Scientist: The target is a DUF2555 domain-containing protein from Oscillatoriales, possibly just one domain of it: MGATTISTRDITSMTEADIEKLAIRLELDDYTDPFEGLNDWHLLRAIAFRRPELVEPYIYLLDLQPYDEG

The starting binder is a nanobody: QVQLQESGGGLVQAGSSLRLACAATGSISKINAMGWYRQAPGKQRGMVAIILDGSATGYADSVKGRFTISRDNAKNTVYLQMNSLKPEDTATYYCHAKVYVSYGSRTYYYDYWGQGTQVTVSS

Modelled complex:
Amino acid sequence: MGATTISTRDITSMTEADIEKLAIRLELDDYTDPFEGLNDWHLLRAIAFRRPELVEPYIYLLDLQPYDEG
Amino acid sequence: QVQLQESGGGLVQAGSSLRLACAATGSISKINAMGWYRQAPGKQRGMVAIILDGSATGYADSVKGRFTISRDNAKNTVYLQMNSLKPEDTATYYCHAKVYVSYGSRTYYYDYWGQGTQVTVSS
């Protein structure tokens, strides 16, 4: 699974609305495919590294244990 | 410890509006997520609307455009404005809250649920 391949351009082009949708998906945690949850977690982590101001209200989602497939 | 109290449910005709409120009380430092779930007889409890501390909102597809969630952080209260109600909206509506607590380097969360308020929409 190449879940960690996230381009710099994808992150720099994300809007607040994109990040809000990501945060909602992670908060609900009702993924049918657990790899989608892991990808979202890594995406949030990557955004937190490059653009921390956009994810500040949602950083708590990374402080929980990493996504657990099972 | 957090307690959730719902209000605003009732019996209304299709096309009407209702506004639900859920007040959180108790030993509250911060509520990171609040929302509304509903359960009709013979169905599983499902998410209706959720609002996060950063003001992000999410809605079930069946209520988008008709329901609006909002939050008054000063009162630790969340509201659900339900417009254009349909008979299929009939359910018990439950308030839900997640409280995140940091201790040392770890973050823990707790789920709290209200007792539920009945919404019945007649045709």

Where does it sit?

Colleague: On the target's helical residues E20, A23, I24, E27, L28, Y60, L61 and D63, and loop residues P57, Y58 and L64. Numbering is sequential along each chain, with no antibody scheme. All structures and binding changes here are computed, not measured.

Scientist: Each round alters the template, our best binder so far. First come N32Y in CDR1 and Y100W in CDR3. Both original residues touch target Y60, and Y100 also contacts L64 and hydrogen-bonds to E27. Better, worse or tie?

Colleague: Predicted worse, with no reliable placement on the target. Two larger rings may crowd Y60.

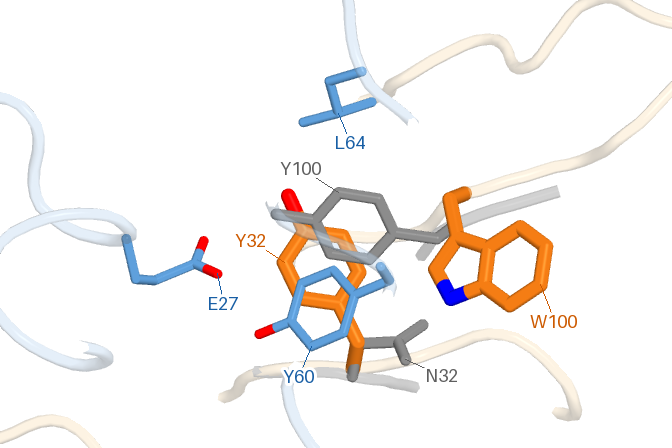
N32Y and Y100W overlaid on the template pose near E27, Y60 and L64, with old side chains gray, new ones orange and target residues blue. These views use one predicted model apiece and draw its polar contacts as dashes; the text follows the consensus of the predictions, so the two can differ.

Scientist: Next, L52K and A56K in CDR2. L52 rests against target A23, I24, E27 and Y58, and A56 against E20, I24 and Y58. True or false: this costs binding.

Colleague: True, binding is predicted to fall, and the pose is uncertain. Despite the nearby glutamates, this largely nonpolar patch may resist burying charges.

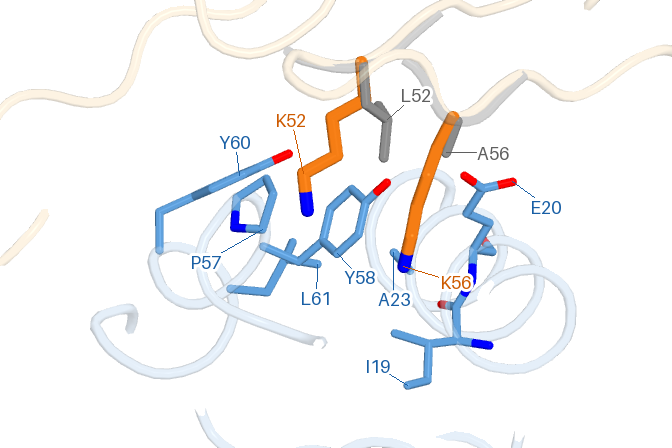
L52K and A56K overlaid near target E20, A23 and Y58.

Scientist: Is G54V with Y100R an upgrade? G54, in CDR2, makes a backbone hydrogen bond to target Y58, while Y100 spans E27, Y60 and L64.

Colleague: More of a predicted sidegrade, so the template stays. V54 lies against P57 and Y58, while R100 only grazes Y60. Both hydrogen bonds go, as do binder K98's salt bridge to E27, A56's contact with I24 and T107's with D63. Valine's packing may offset those losses.

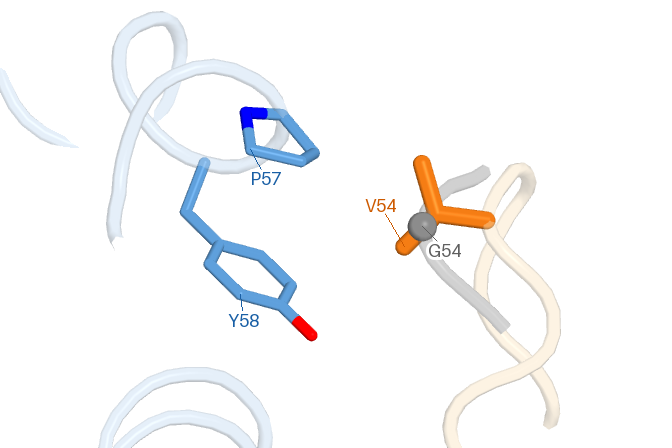
G54V beside target P57 and Y58.

Scientist: In the binder's CDR2, I50 covers target I24 and L28, and G58 brushes I24. How do I50Y and G58Y affect the favourability of binding?

Colleague: It is predicted to go down, with no dependable pose. There may be too little room around I24 for two tyrosines.

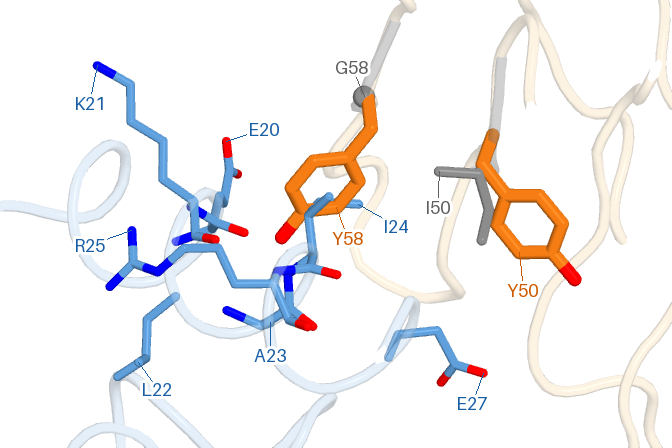
I50Y and G58Y overlaid near target E20, I24 and E27.

Scientist: Now A33L in CDR1 and K98V in CDR3. A33 touches target E27, while K98 salt-bridges it and hydrogen-bonds to its backbone. Which tag fits?

Colleague: Worse, by prediction, and the binder's position is unclear. Valine can make neither bond, so E27 probably loses a charge partner while gaining greasy neighbours.

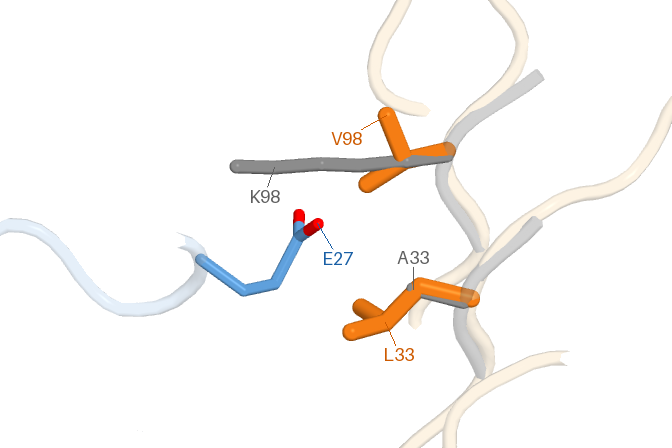
A33L and K98V overlaid near target E27.

Scientist: L52R replaces the leucine against target A23, I24, E27 and Y58. Y109L replaces a CDR3 residue with no stable contact. True or false: binding suffers.

Colleague: True, as modelled, and no clear pose emerges. Arginine may suit that patch as poorly as lysine, though Y109L could contribute.

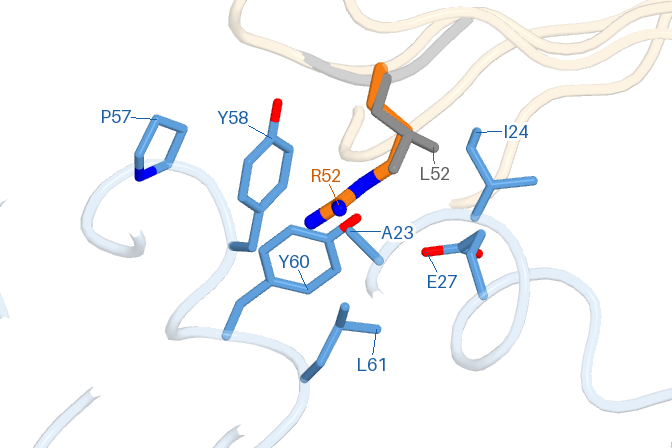
L52R overlaid near target A23, I24, E27 and Y58.

Scientist: Is A56G with R106Y an upgrade? A56 meets target E20, I24 and Y58, while R106 in CDR3 has no lasting contact.

Colleague: No, a predicted downgrade, without a trustworthy pose. Glycine removes a methyl group that plausibly fills a small gap, and may loosen the loop.

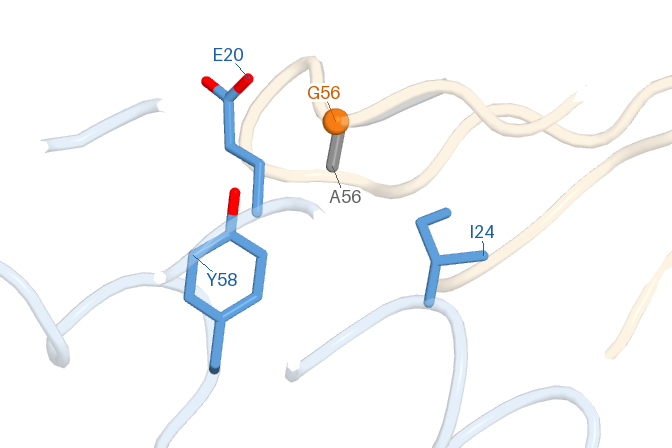
A56G beside target E20, I24 and Y58.

Scientist: What about the favourability of binding with L52M and A56M, replacing two residues that share target I24 and Y58?

Colleague: It drops in the prediction, and placement is again doubtful. Methionines are nonpolar too, so shape and size probably matter here as well as charge.

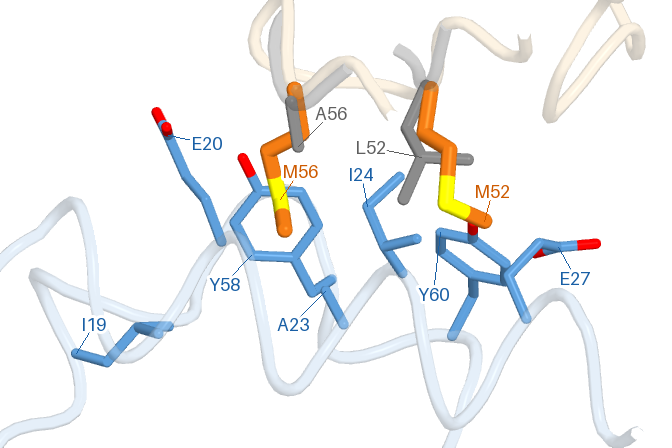
L52M and A56M overlaid near target E20, I24 and Y58.

Scientist: I50V shortens the side chain on target I24 and L28, and G54M replaces the glycine bonded to Y58. Better, worse or tie?

Colleague: Computed to be worse, with no settled pose. Since position 54 took valine in a tied variant, I suspect lost packing at 50, although methionine may behave differently.

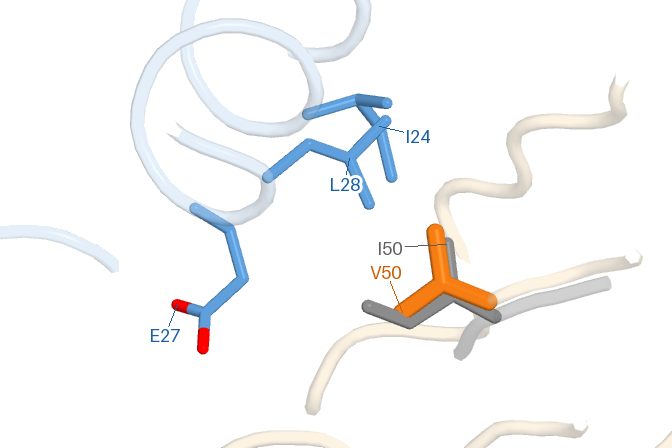
I50V beside target I24, E27 and L28.

Scientist: Take Y100H and T107Y in CDR3. Y100 bonds to target E27 and touches Y60 and L64, while T107 meets D63 and L64. True or false: some binding is lost.

Colleague: False, it gains predicted binding and becomes the template. H100 keeps the E27 hydrogen bond and Y60 contact, and Y107 lies against D63 and L64. A compact polar ring at 100 and a broader one at 107 may fit better, but their contributions cannot be separated.

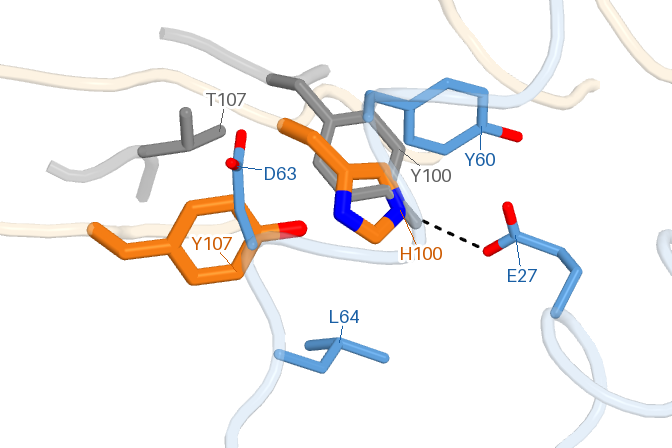
Y100H and T107Y among target E27, Y60, D63 and L64.

Scientist: Is L52W with T57K an upgrade? L52 sits on target A23, I24, E27 and Y58, and T57 in CDR2 skims I24.

Colleague: No, a large predicted downgrade, lacking a credible pose. Tryptophan may overfill leucine's space, and lysine brings charge near nonpolar I24.

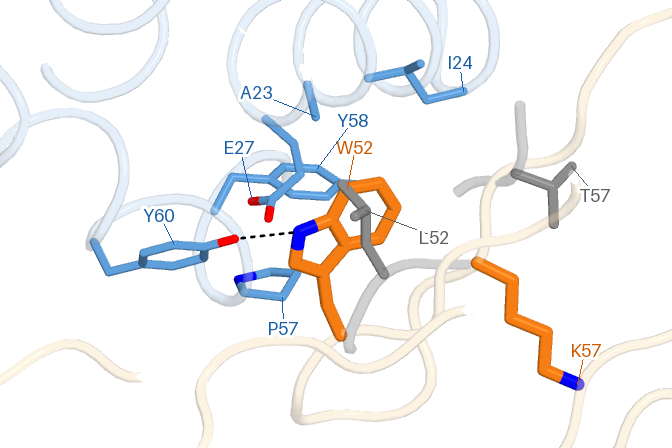
L52W and T57K overlaid or modelled near target I24 and Y58.

Scientist: L52F changes that same leucine, and Y107F removes the hydroxyl from the ring on target D63 and L64. How does the favourability of binding respond?

Colleague: It is expected to fall sharply, leaving the pose unresolved. Every replacement of L52 so far accompanies a loss, suggesting a shape-specific fit, though none comes alone.

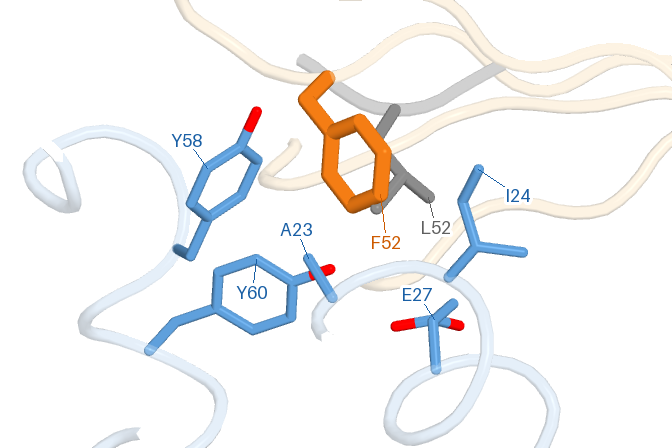
L52F beside target A23, I24, E27 and Y58.

Scientist: Tag N32E, A33H and Y107R together. The old residues touch target Y60, E27, and D63 with L64, respectively.

Colleague: Predicted far worse, with no convincing placement. Glutamate adds negative charge near an acidic site, histidine may crowd E27, and arginine gives up aromatic packing. Any could be responsible.

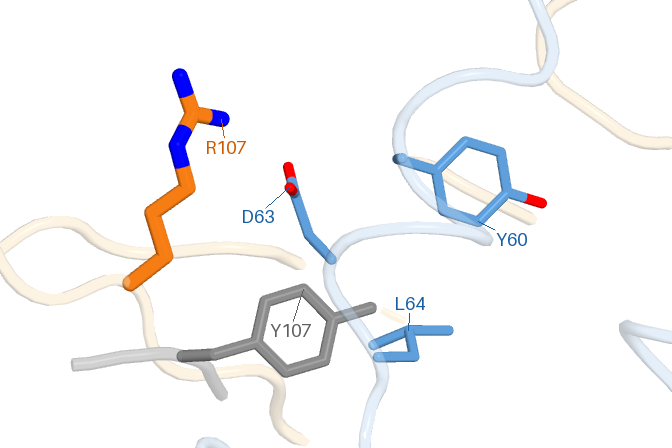
Y107R beside target Y60, D63 and L64.

Scientist: I50V returns, trimming the contact with target I24 and L28, alongside Y107W at D63 and L64. True or false: this weakens binding.

Colleague: True, the predicted loss is large and the pose unreliable. I50V now appears in two losses, but so far every replacement of Y107 accompanies one too. Both positions may need a close fit.

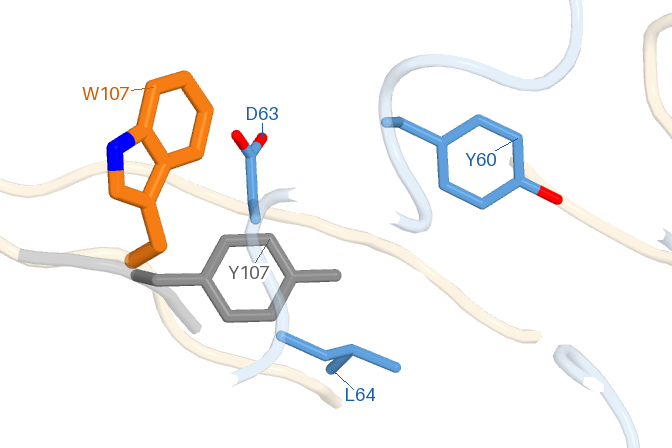
Y107W overlaid near target Y60, D63 and L64.

Scientist: Is S55G with S102R an upgrade? S55 in CDR2 grazes target Y58, and S102 in CDR3 grazes D63.

Colleague: Yes, a predicted upgrade, and the new template. G55 lightly touches E20 and Y58, R102 has no persistent contact, and binder Y109 now reaches L64. Glycine may ease the CDR2 turn, and arginine may complement the acidic target from a distance.

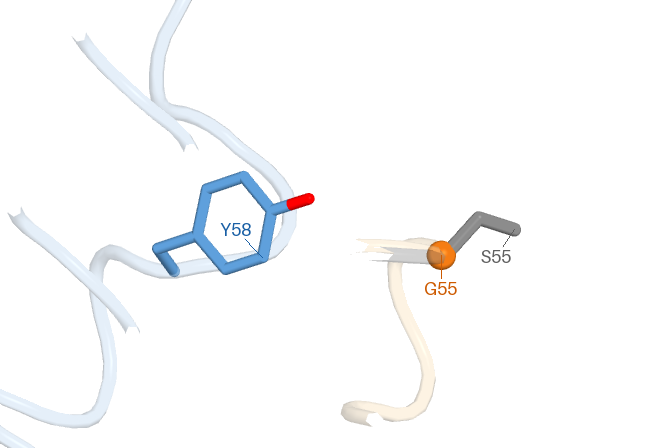
S55G beside target Y58.

Scientist: Now D53S in CDR2, with K98R and Y103S in CDR3. Only K98 holds a steady contact, bonding to target E27's side chain and backbone. What happens to the favourability of binding?

Colleague: It rises in the prediction, and all three enter the template. R98 keeps both bonds, binder H100 gains packing against E27, S53 brushes P57, and S103 makes no steady contact. Arginine's broad charged group may hold E27 better, or removing aspartate may reduce repulsion.

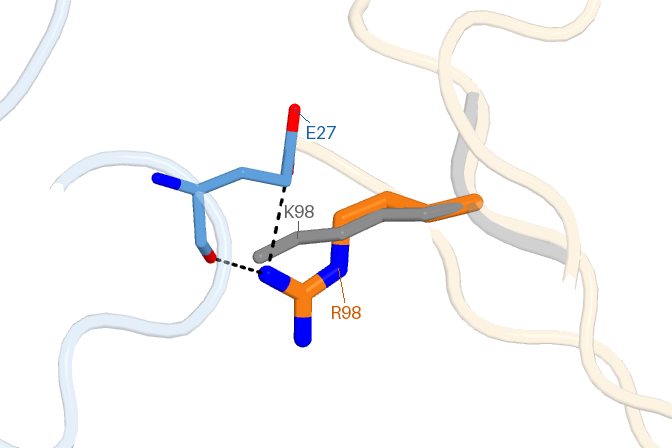
K98R beside target E27.

Scientist: Consider M34I in CDR1, with S105G and R106Y in CDR3. None of the old residues consistently touches the target. Better, worse or tie?

Colleague: A predicted tie, so the template stays. The new residues make no steady contact either, and binder R102 gains a salt bridge to D63 without a clear benefit. Tolerance of R106Y here hints that A56G drove their earlier joint loss.

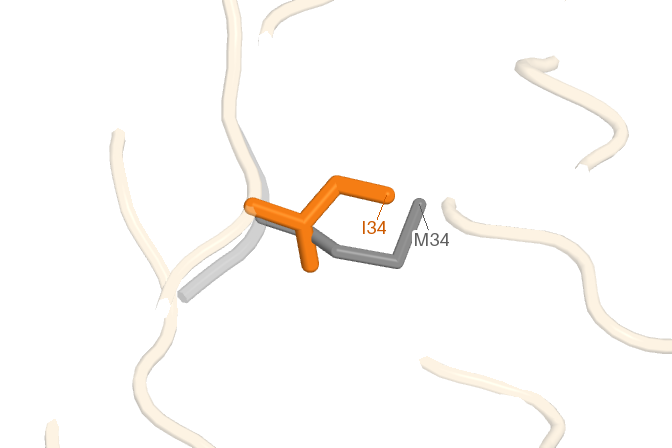
M34I, with no target residue close enough to draw.

Scientist: Which design is best overall?

Colleague: The one carrying D53S, S55G, K98R, Y100H, S102R, Y103S and T107Y. It is predicted to bind far better than the start, with a confidently modelled interface: QVQLQESGGGLVQAGSSLRLACAATGSISKINAMGWYRQAPGKQRGMVAIILSGGATGYADSVKGRFTISRDNAKNTVYLQMNSLKPEDTATYYCHARVHVRSGSRYYYYDYWGQGTQVTVSS

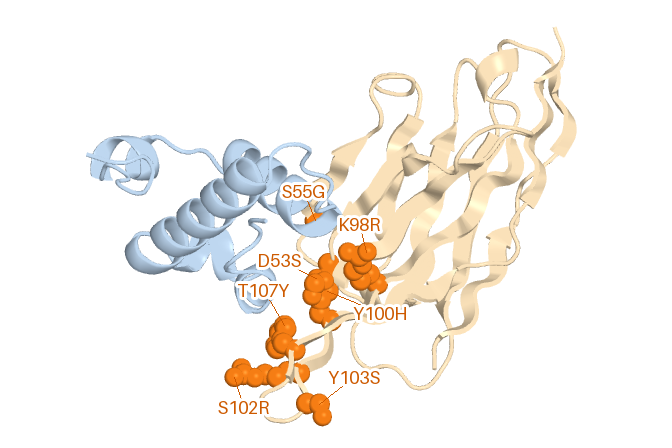
The final complex, with the target pale blue, the binder pale orange and changed side chains as orange spheres.

Scientist: So what does this target want from a binder?

Colleague: The predictions favor snug nonpolar packing on the target's A23, I24, L28 and Y58, supplied by the binder's framework M47 and CDR2 I50, L52 and A56. Small G54 and A56 also make backbone hydrogen bonds to Y58.

For target E27, they favor a positive partner at binder position 98, a compact hydrogen-bonding ring at 100 and small A33 alongside. Binder N32 and H100 cover Y60, Y107 covers D63, and H100 and Y109 cover L64.

They disfavor charge or extra bulk at 52 and 56, resizing I50, removing the charge at 98 and replacing Y107. Because substitutions always come in groups, these preferences remain inferences.